Q: What is the target, and where does the binder sit on it?

A: It is a DUF1508 domain-containing protein from Amycolatopsis, possibly a single domain of the full protein. The binder, a nanobody, is modelled against a site made of strands, neighbouring loops and part of a helix.

Q: Here is the target sequence: MAAARFQIFRAESDRVLWRFLSANNRSIARSAEDFPDPGACMVSLKELIRVVDTASILTVRTGQGLWRWQLRAGSADLAVSGRQYQRRIRASDAGSAFQDLAGKVQDVADLRAVSFDRTGT

And here is the starting nanobody: QVQLVESGGGLVQPGGSLRLSCVASGFTNNTGGMNWFRQAPGKEREFVAGVYLSGNRTYYADSVKGRFTVSRDDAKNTVYLQMNSLKPEDTGVYYCKRLDLSSFEFLWGQGTQVTVSS

How should I read the answers?

A: Every structure and every effect on binding is a computed estimate, not a measurement. Residues are numbered sequentially along each chain, not by an antibody scheme.

Q: Does L53S, in CDR2, improve binding over the starting design?

A: Yes, it is a predicted improvement. The binder's Leu53 only grazes target Ala76. Serine rests against that alanine and hydrogen-bonds to target Glu33 through both backbone and side chain. A small polar residue seems to suit this acidic neighbour, and the edit carries forward.

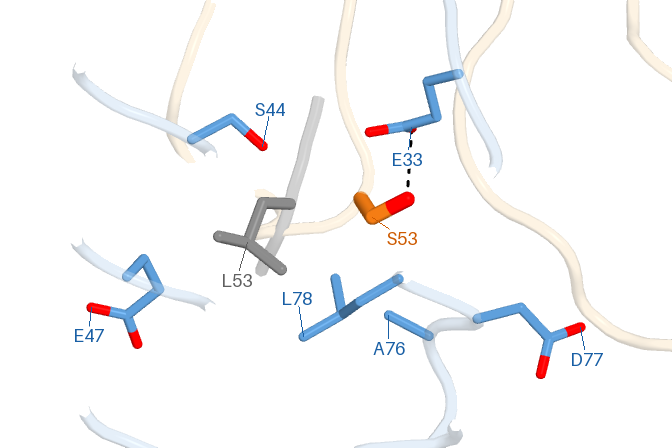
L53S, with the old side chain in gray, the new one in orange and target residues, including Glu33 and Ala76, in blue. Only one of the repeated predictions is pictured each time, with dashes for its possible hydrogen bonds; the description keeps to bonds found in a majority of the models.

Q: With G33L added in CDR1, is the candidate a stronger or weaker binder?

A: Much weaker, by prediction. The binder's Gly33 makes a backbone hydrogen bond to target Glu33, and with leucine no reliable complex emerges. That close approach probably leaves no room for a bulky side chain.

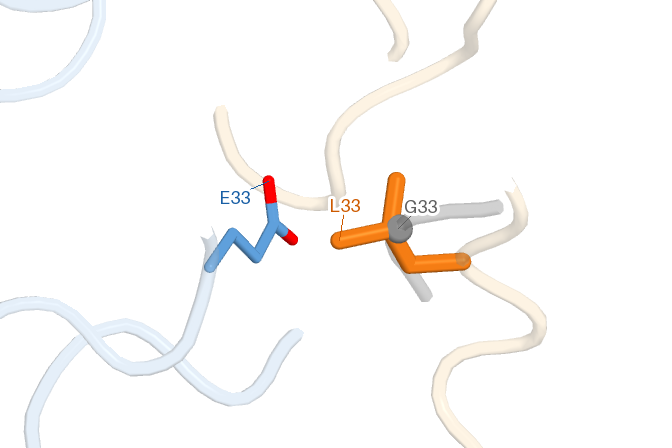
G33L beside target Glu33.

Q: Does L101Y, in CDR3, lose affinity?

A: Yes, predicted affinity falls. Leu101 lies against target Ala32, Asp77 and Val80. Tyrosine gives up Ala32, reaches Gln70 and hydrogen-bonds to Asp77, while binder Ser102 and Phe104 gain contacts with target Gly63 and Thr62. These gains leave the decline unexplained, though the ring may be too large here.

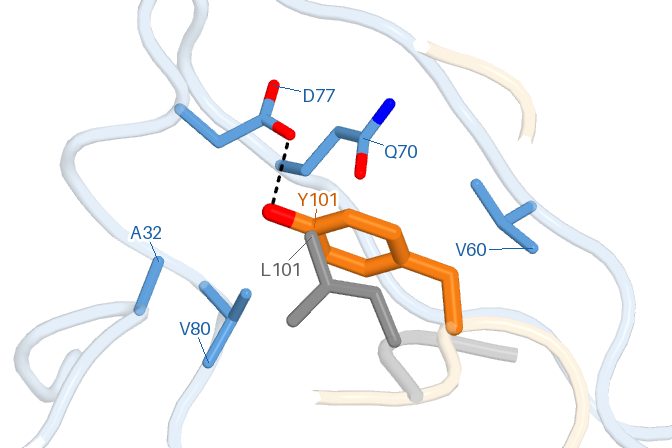
L101Y among target Ala32, Gln70, Asp77 and Val80.

Q: Is Y52K, in CDR2, an improvement?

A: No, it is a large predicted regression. Tyr52 leans on target Glu33 and Phe35 and hydrogen-bonds to Arg15 and the backbone of Asp34. The lysine candidate has no convincing placement, perhaps because it brings a positive charge close to Arg15.

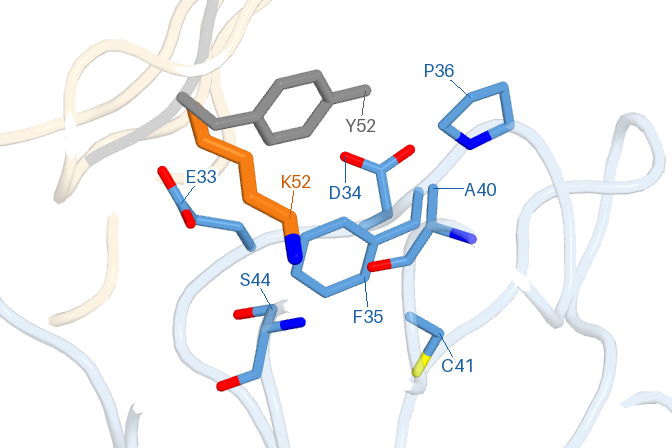
Y52K laid onto the earlier design's pose, near target Glu33, Asp34 and Phe35.

Q: Would you call N35L, in CDR1, stronger or weaker?

A: It is expected to be far weaker. The binder's Asn35 hydrogen-bonds to target Arg15, and with leucine the docking becomes uncertain. Leucine is similar in size but cannot accept that bond, so it likely leaves the arginine's charge against a greasy surface.

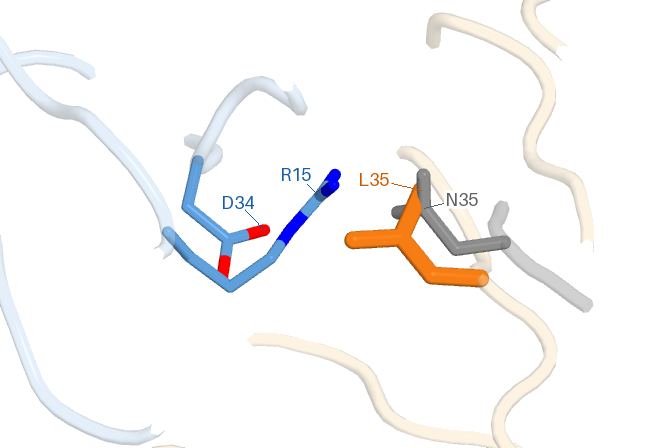
N35L near target Arg15 and Asp34.

Q: Does Y52F cost affinity?

A: Yes, modelled affinity drops. The ring still meets target Glu33 and Phe35, but without the hydroxyl its bonds to Arg15 and Asp34 disappear. Binder Asn35 also lets go of Arg15, and Phe104 leaves target Arg68, although Ser53 gains a bond to the target's Asp77 backbone. A wholly nonpolar ring may unsettle the polar network around Arg15.

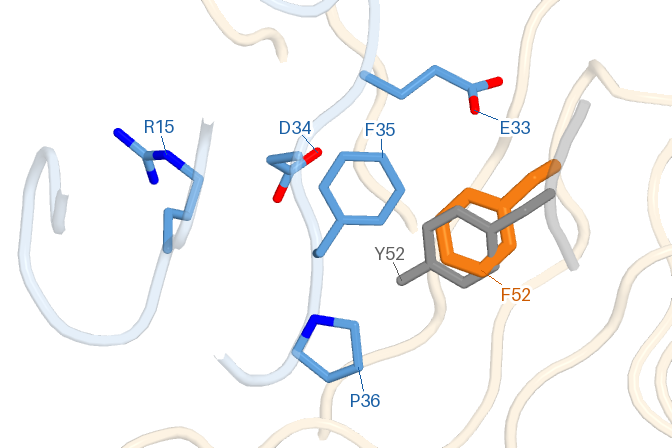
Y52F with target Arg15, Glu33, Asp34 and Phe35.

Q: Does S53D improve on the best design so far?

A: No, the prediction is a severe regression. Ser53 hydrogen-bonds to target Glu33, whereas aspartate yields no dependable binding arrangement. It would put a negative charge by that glutamate and near target Asp77, so repulsion is the likely cause. Serine stays.

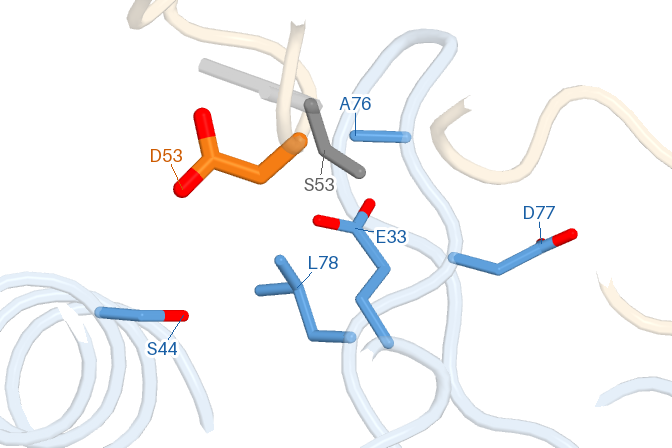
S53D near target Glu33, Ala76 and Asp77.

Q: Is the Y59H candidate, edited in CDR2, stronger or weaker?

A: Weaker, as computed. Tyrosine and histidine both rest on target Pro36 and Ala40. Elsewhere, binder Tyr52 loses its bond to the target's Asp34 backbone, while Phe104 gains target Ser81 and Gly82. The contacts give no clear reason, but the smaller, more polar ring may cover this nonpolar patch less well.

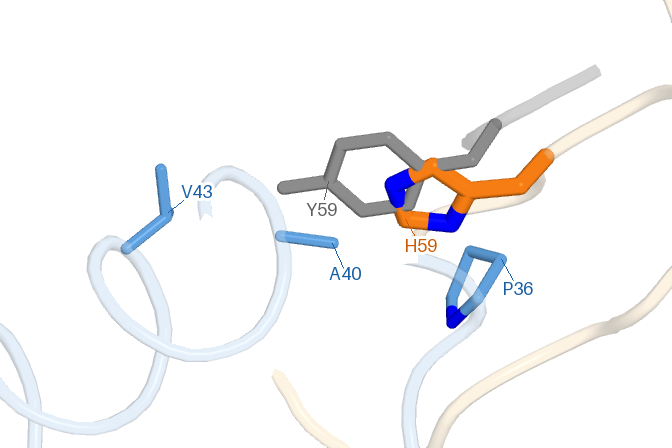
Y59H by target Pro36, Ala40 and Val43.

Q: Is affinity lost with F104Q, in CDR3?

A: Yes, a loss is predicted. Phe104 lies against target Arg68 and Val80. Glutamine hydrogen-bonds to Arg68 and touches Arg30, but leaves Val80, and binder Tyr52 loses its bond to target Arg15. An aromatic face, which can stack against arginine, seems worth more here than the new bond.

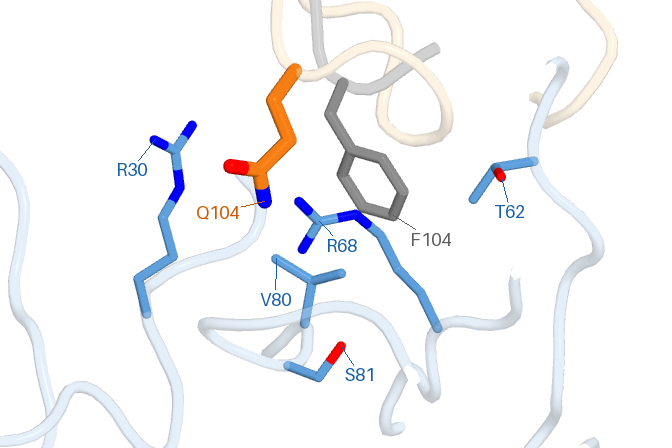
F104Q among target Arg30, Arg68 and Val80.

Q: Does L101S make for better binding?

A: No, modelled binding is far worse. Leucine covers target Ala32, Asp77 and Val80, and with serine the nanobody finds no well-defined position. This spot probably needs some hydrophobic bulk, which a small polar side chain cannot supply.

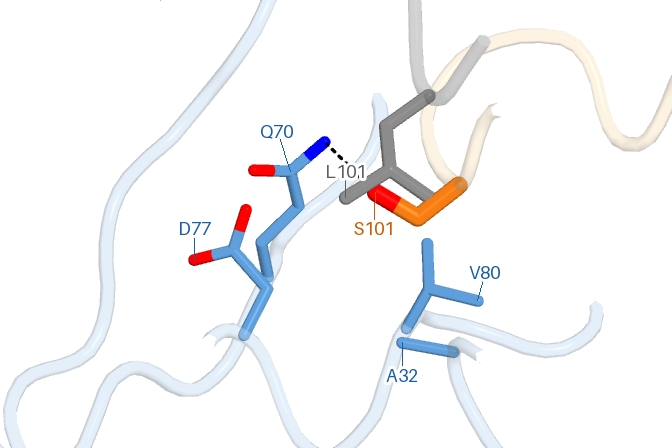
L101S near target Ala32, Asp77 and Val80.

Q: And L99F, also in CDR3: stronger or weaker?

A: Much stronger, by prediction. Leu99 touches only target Ala32, while phenylalanine reaches Arg30 and Val80. Binder Leu101 also gains target Val60, and Ser102 forms a backbone-to-backbone bond with target Gly63. The larger ring appears to fill spare room and seat the loop against the strands. The best design so far now carries L53S and L99F.

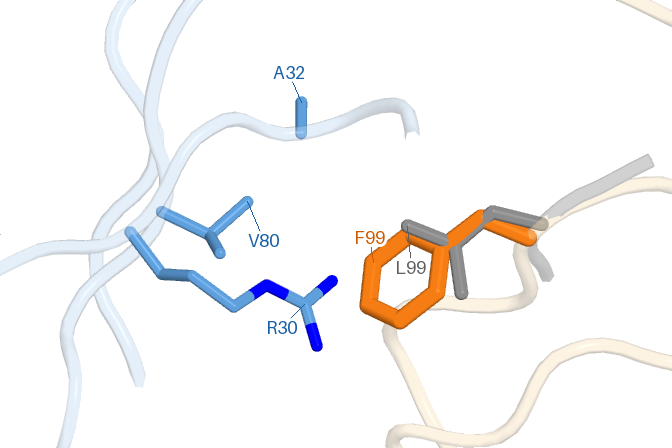
L99F with target Arg30, Ala32 and Val80.

Q: Does F104Y give up any affinity?

A: No, predicted affinity is about the same. Phe104 now contacts target Arg30, Arg68 and Val80, and tyrosine keeps the arginines while losing the valine. This suggests that the ring matters more than the Val80 contact. With no gain, phenylalanine stays.

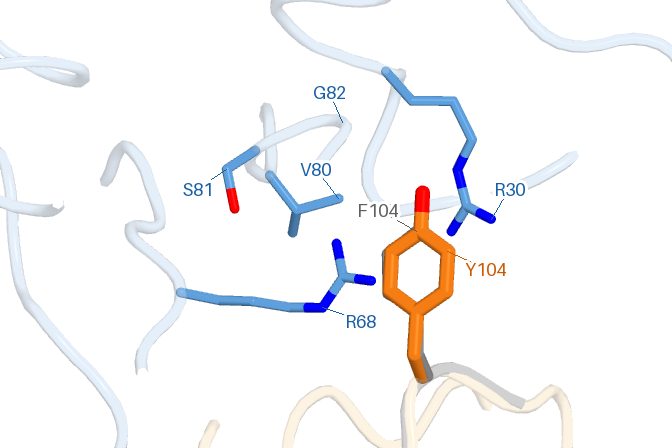
F104Y among target Arg30, Arg68 and Val80.

Q: Is L101V an improvement?

A: Yes, computed binding improves. Leu101 now touches target Val60, Arg68, Gln70 and Val80, and valine keeps only Val60. However, binder Phe99 gains target Ala32, and binder Asn29 bonds to the target's Ser75 backbone. A compact hydrophobic residue may let its neighbours settle closer, which fits the poorer predictions for tyrosine and serine. This edit joins the best design so far.

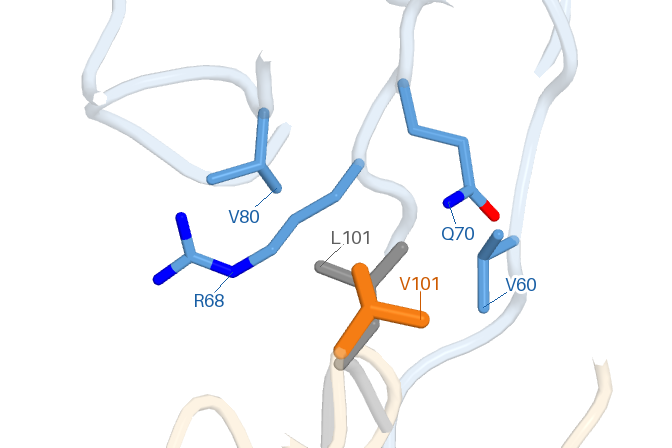
L101V near target Val60, Arg68, Gln70 and Val80.

Q: Would F106T, in CDR3, bind more strongly or more weakly?

A: Far more weakly, in the prediction. Phe106 spreads over target Leu17, Glu33 and Asp34, while threonine makes no lasting contact. Binder Phe99 also loses target Ala32, though Val101 picks up Val80. Threonine is presumably too short to cover this surface.

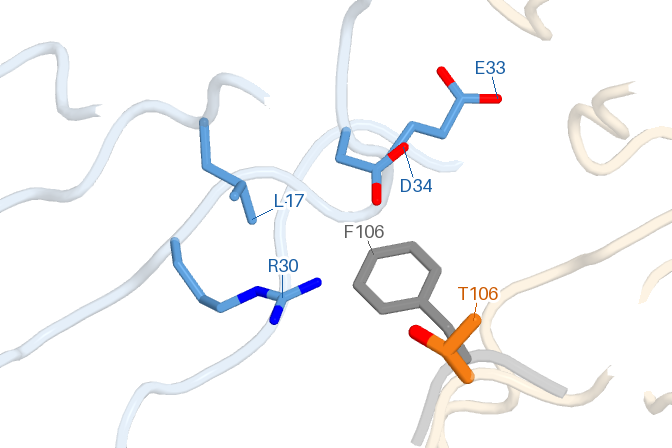
F106T by target Leu17, Glu33 and Asp34.

Q: Does K97E, in CDR3, lose affinity?

A: Yes, the expected loss is large. Lys97 forms a salt bridge with target Asp34, despite lying near the like-charged Arg15. Glutamate might seem a good partner for that arginine, yet no trustworthy complex results. Turning attraction to Asp34 into repulsion probably outweighs any benefit.

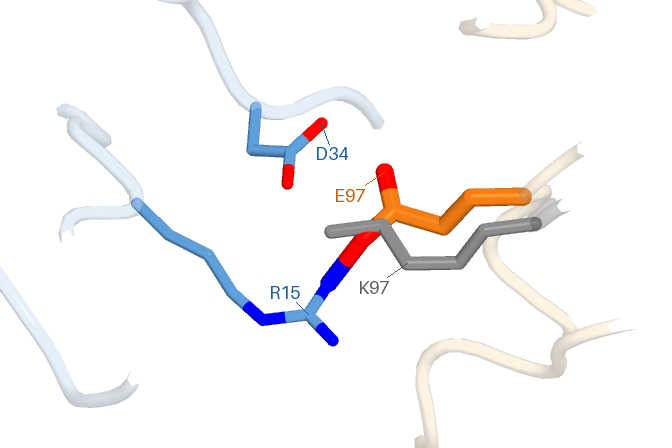
K97E near target Arg15 and Asp34.

Q: Does T31R, in CDR1, improve binding?

A: No, predicted binding is neither better nor worse. Thr31 touches target Ser75 and hydrogen-bonds to its backbone, and arginine keeps the touch without the bond. That bond seems dispensable, and the position tolerates a long, charged side chain. Threonine is retained.

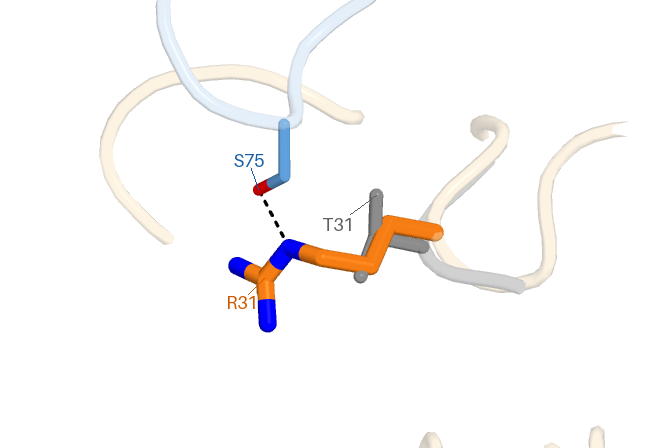
T31R beside target Ser75.

Q: Is Y52N stronger or weaker?

A: Neither, the prediction is comparable. Asparagine only brushes target Glu33, giving up tyrosine's contacts with Arg15, Asp34 and Phe35. Binder Asn29 and Gly33 also lose their contacts, while framework Phe47 gains target Arg15. The contacts do not explain the tie. Perhaps a neutral polar residue is tolerated where lysine and phenylalanine are not. Tyrosine stays, though it is apparently not essential.

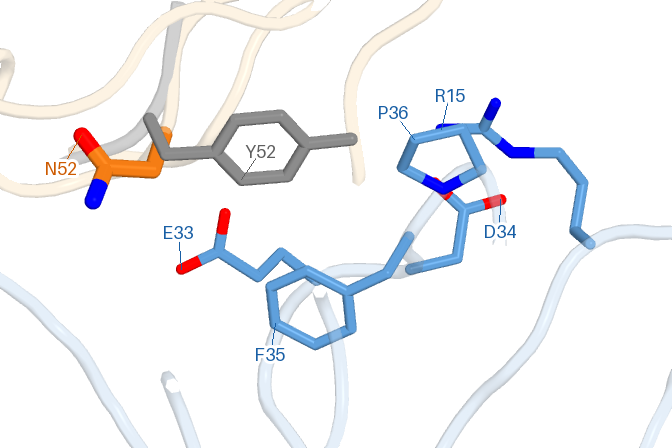
Y52N with target Arg15, Glu33, Asp34 and Phe35.

Q: Does N29L, in CDR1, lose affinity?

A: Yes, modelled affinity declines. Asn29 hydrogen-bonds to target Asp77 and the backbone of Ser75, whereas leucine holds no consistent contact. Binder Thr31 loses its own bond to Ser75 but meets target Arg72, and binder Arg57 gains a salt bridge with target Glu47. These gains apparently do not replace the polar anchoring of CDR1.

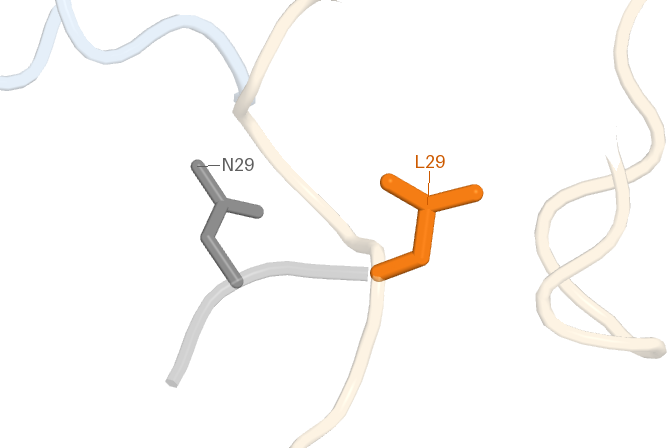
N29L, with the old binder laid onto the new pose and no target residue close enough to be drawn.

Q: Which design comes out best overall?

A: The one carrying L53S, L99F and L101V. It is predicted to bind far better than the start, with a confidently modelled interface.

Its sequence is: QVQLVESGGGLVQPGGSLRLSCVASGFTNNTGGMNWFRQAPGKEREFVAGVYSSGNRTYYADSVKGRFTVSRDDAKNTVYLQMNSLKPEDTGVYYCKRFDVSSFEFLWGQGTQVTVSS

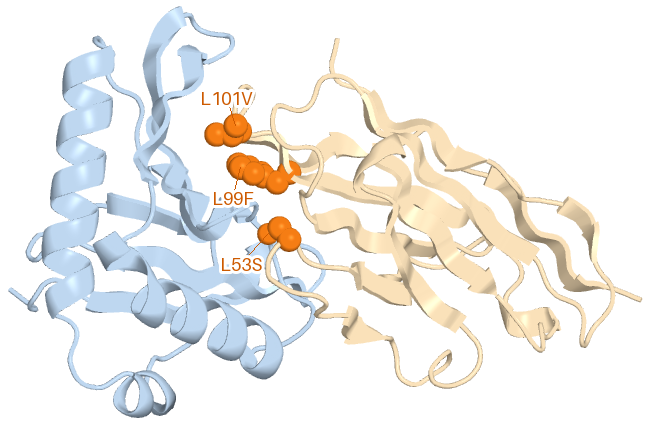
The final complex, with the target pale blue, the binder pale orange and the side chains changed by L53S, L99F and L101V as orange spheres.

Q: What does this target want from a binder?

A: Around target Arg15, Glu33 and Asp34, the predictions favor close polar and charge matching: glycine at binder position 33, asparagine at 35, serine at 53 and lysine at 97. Position 52 accepts tyrosine or asparagine. Asparagine at 29 appears to anchor CDR1 to target Ser75 and Asp77, while 31 is more permissive.

They also favor aromatic rings at binder position 99 against target Arg30 and Val80, at 104 against Arg30 and Arg68, at 106 over Leu17, Glu33 and Asp34, and at 59 over Pro36 and Ala40, where tyrosine beats histidine. Alongside Phe99, position 101 does best with a compact hydrophobic side chain such as valine.

The predictions argue against acids at binder positions 53 and 97, lysine or phenylalanine at 52, leucine at 29, 33 or 35, tyrosine or serine at 101, and nonaromatic polar replacements for the rings at 104 and 106.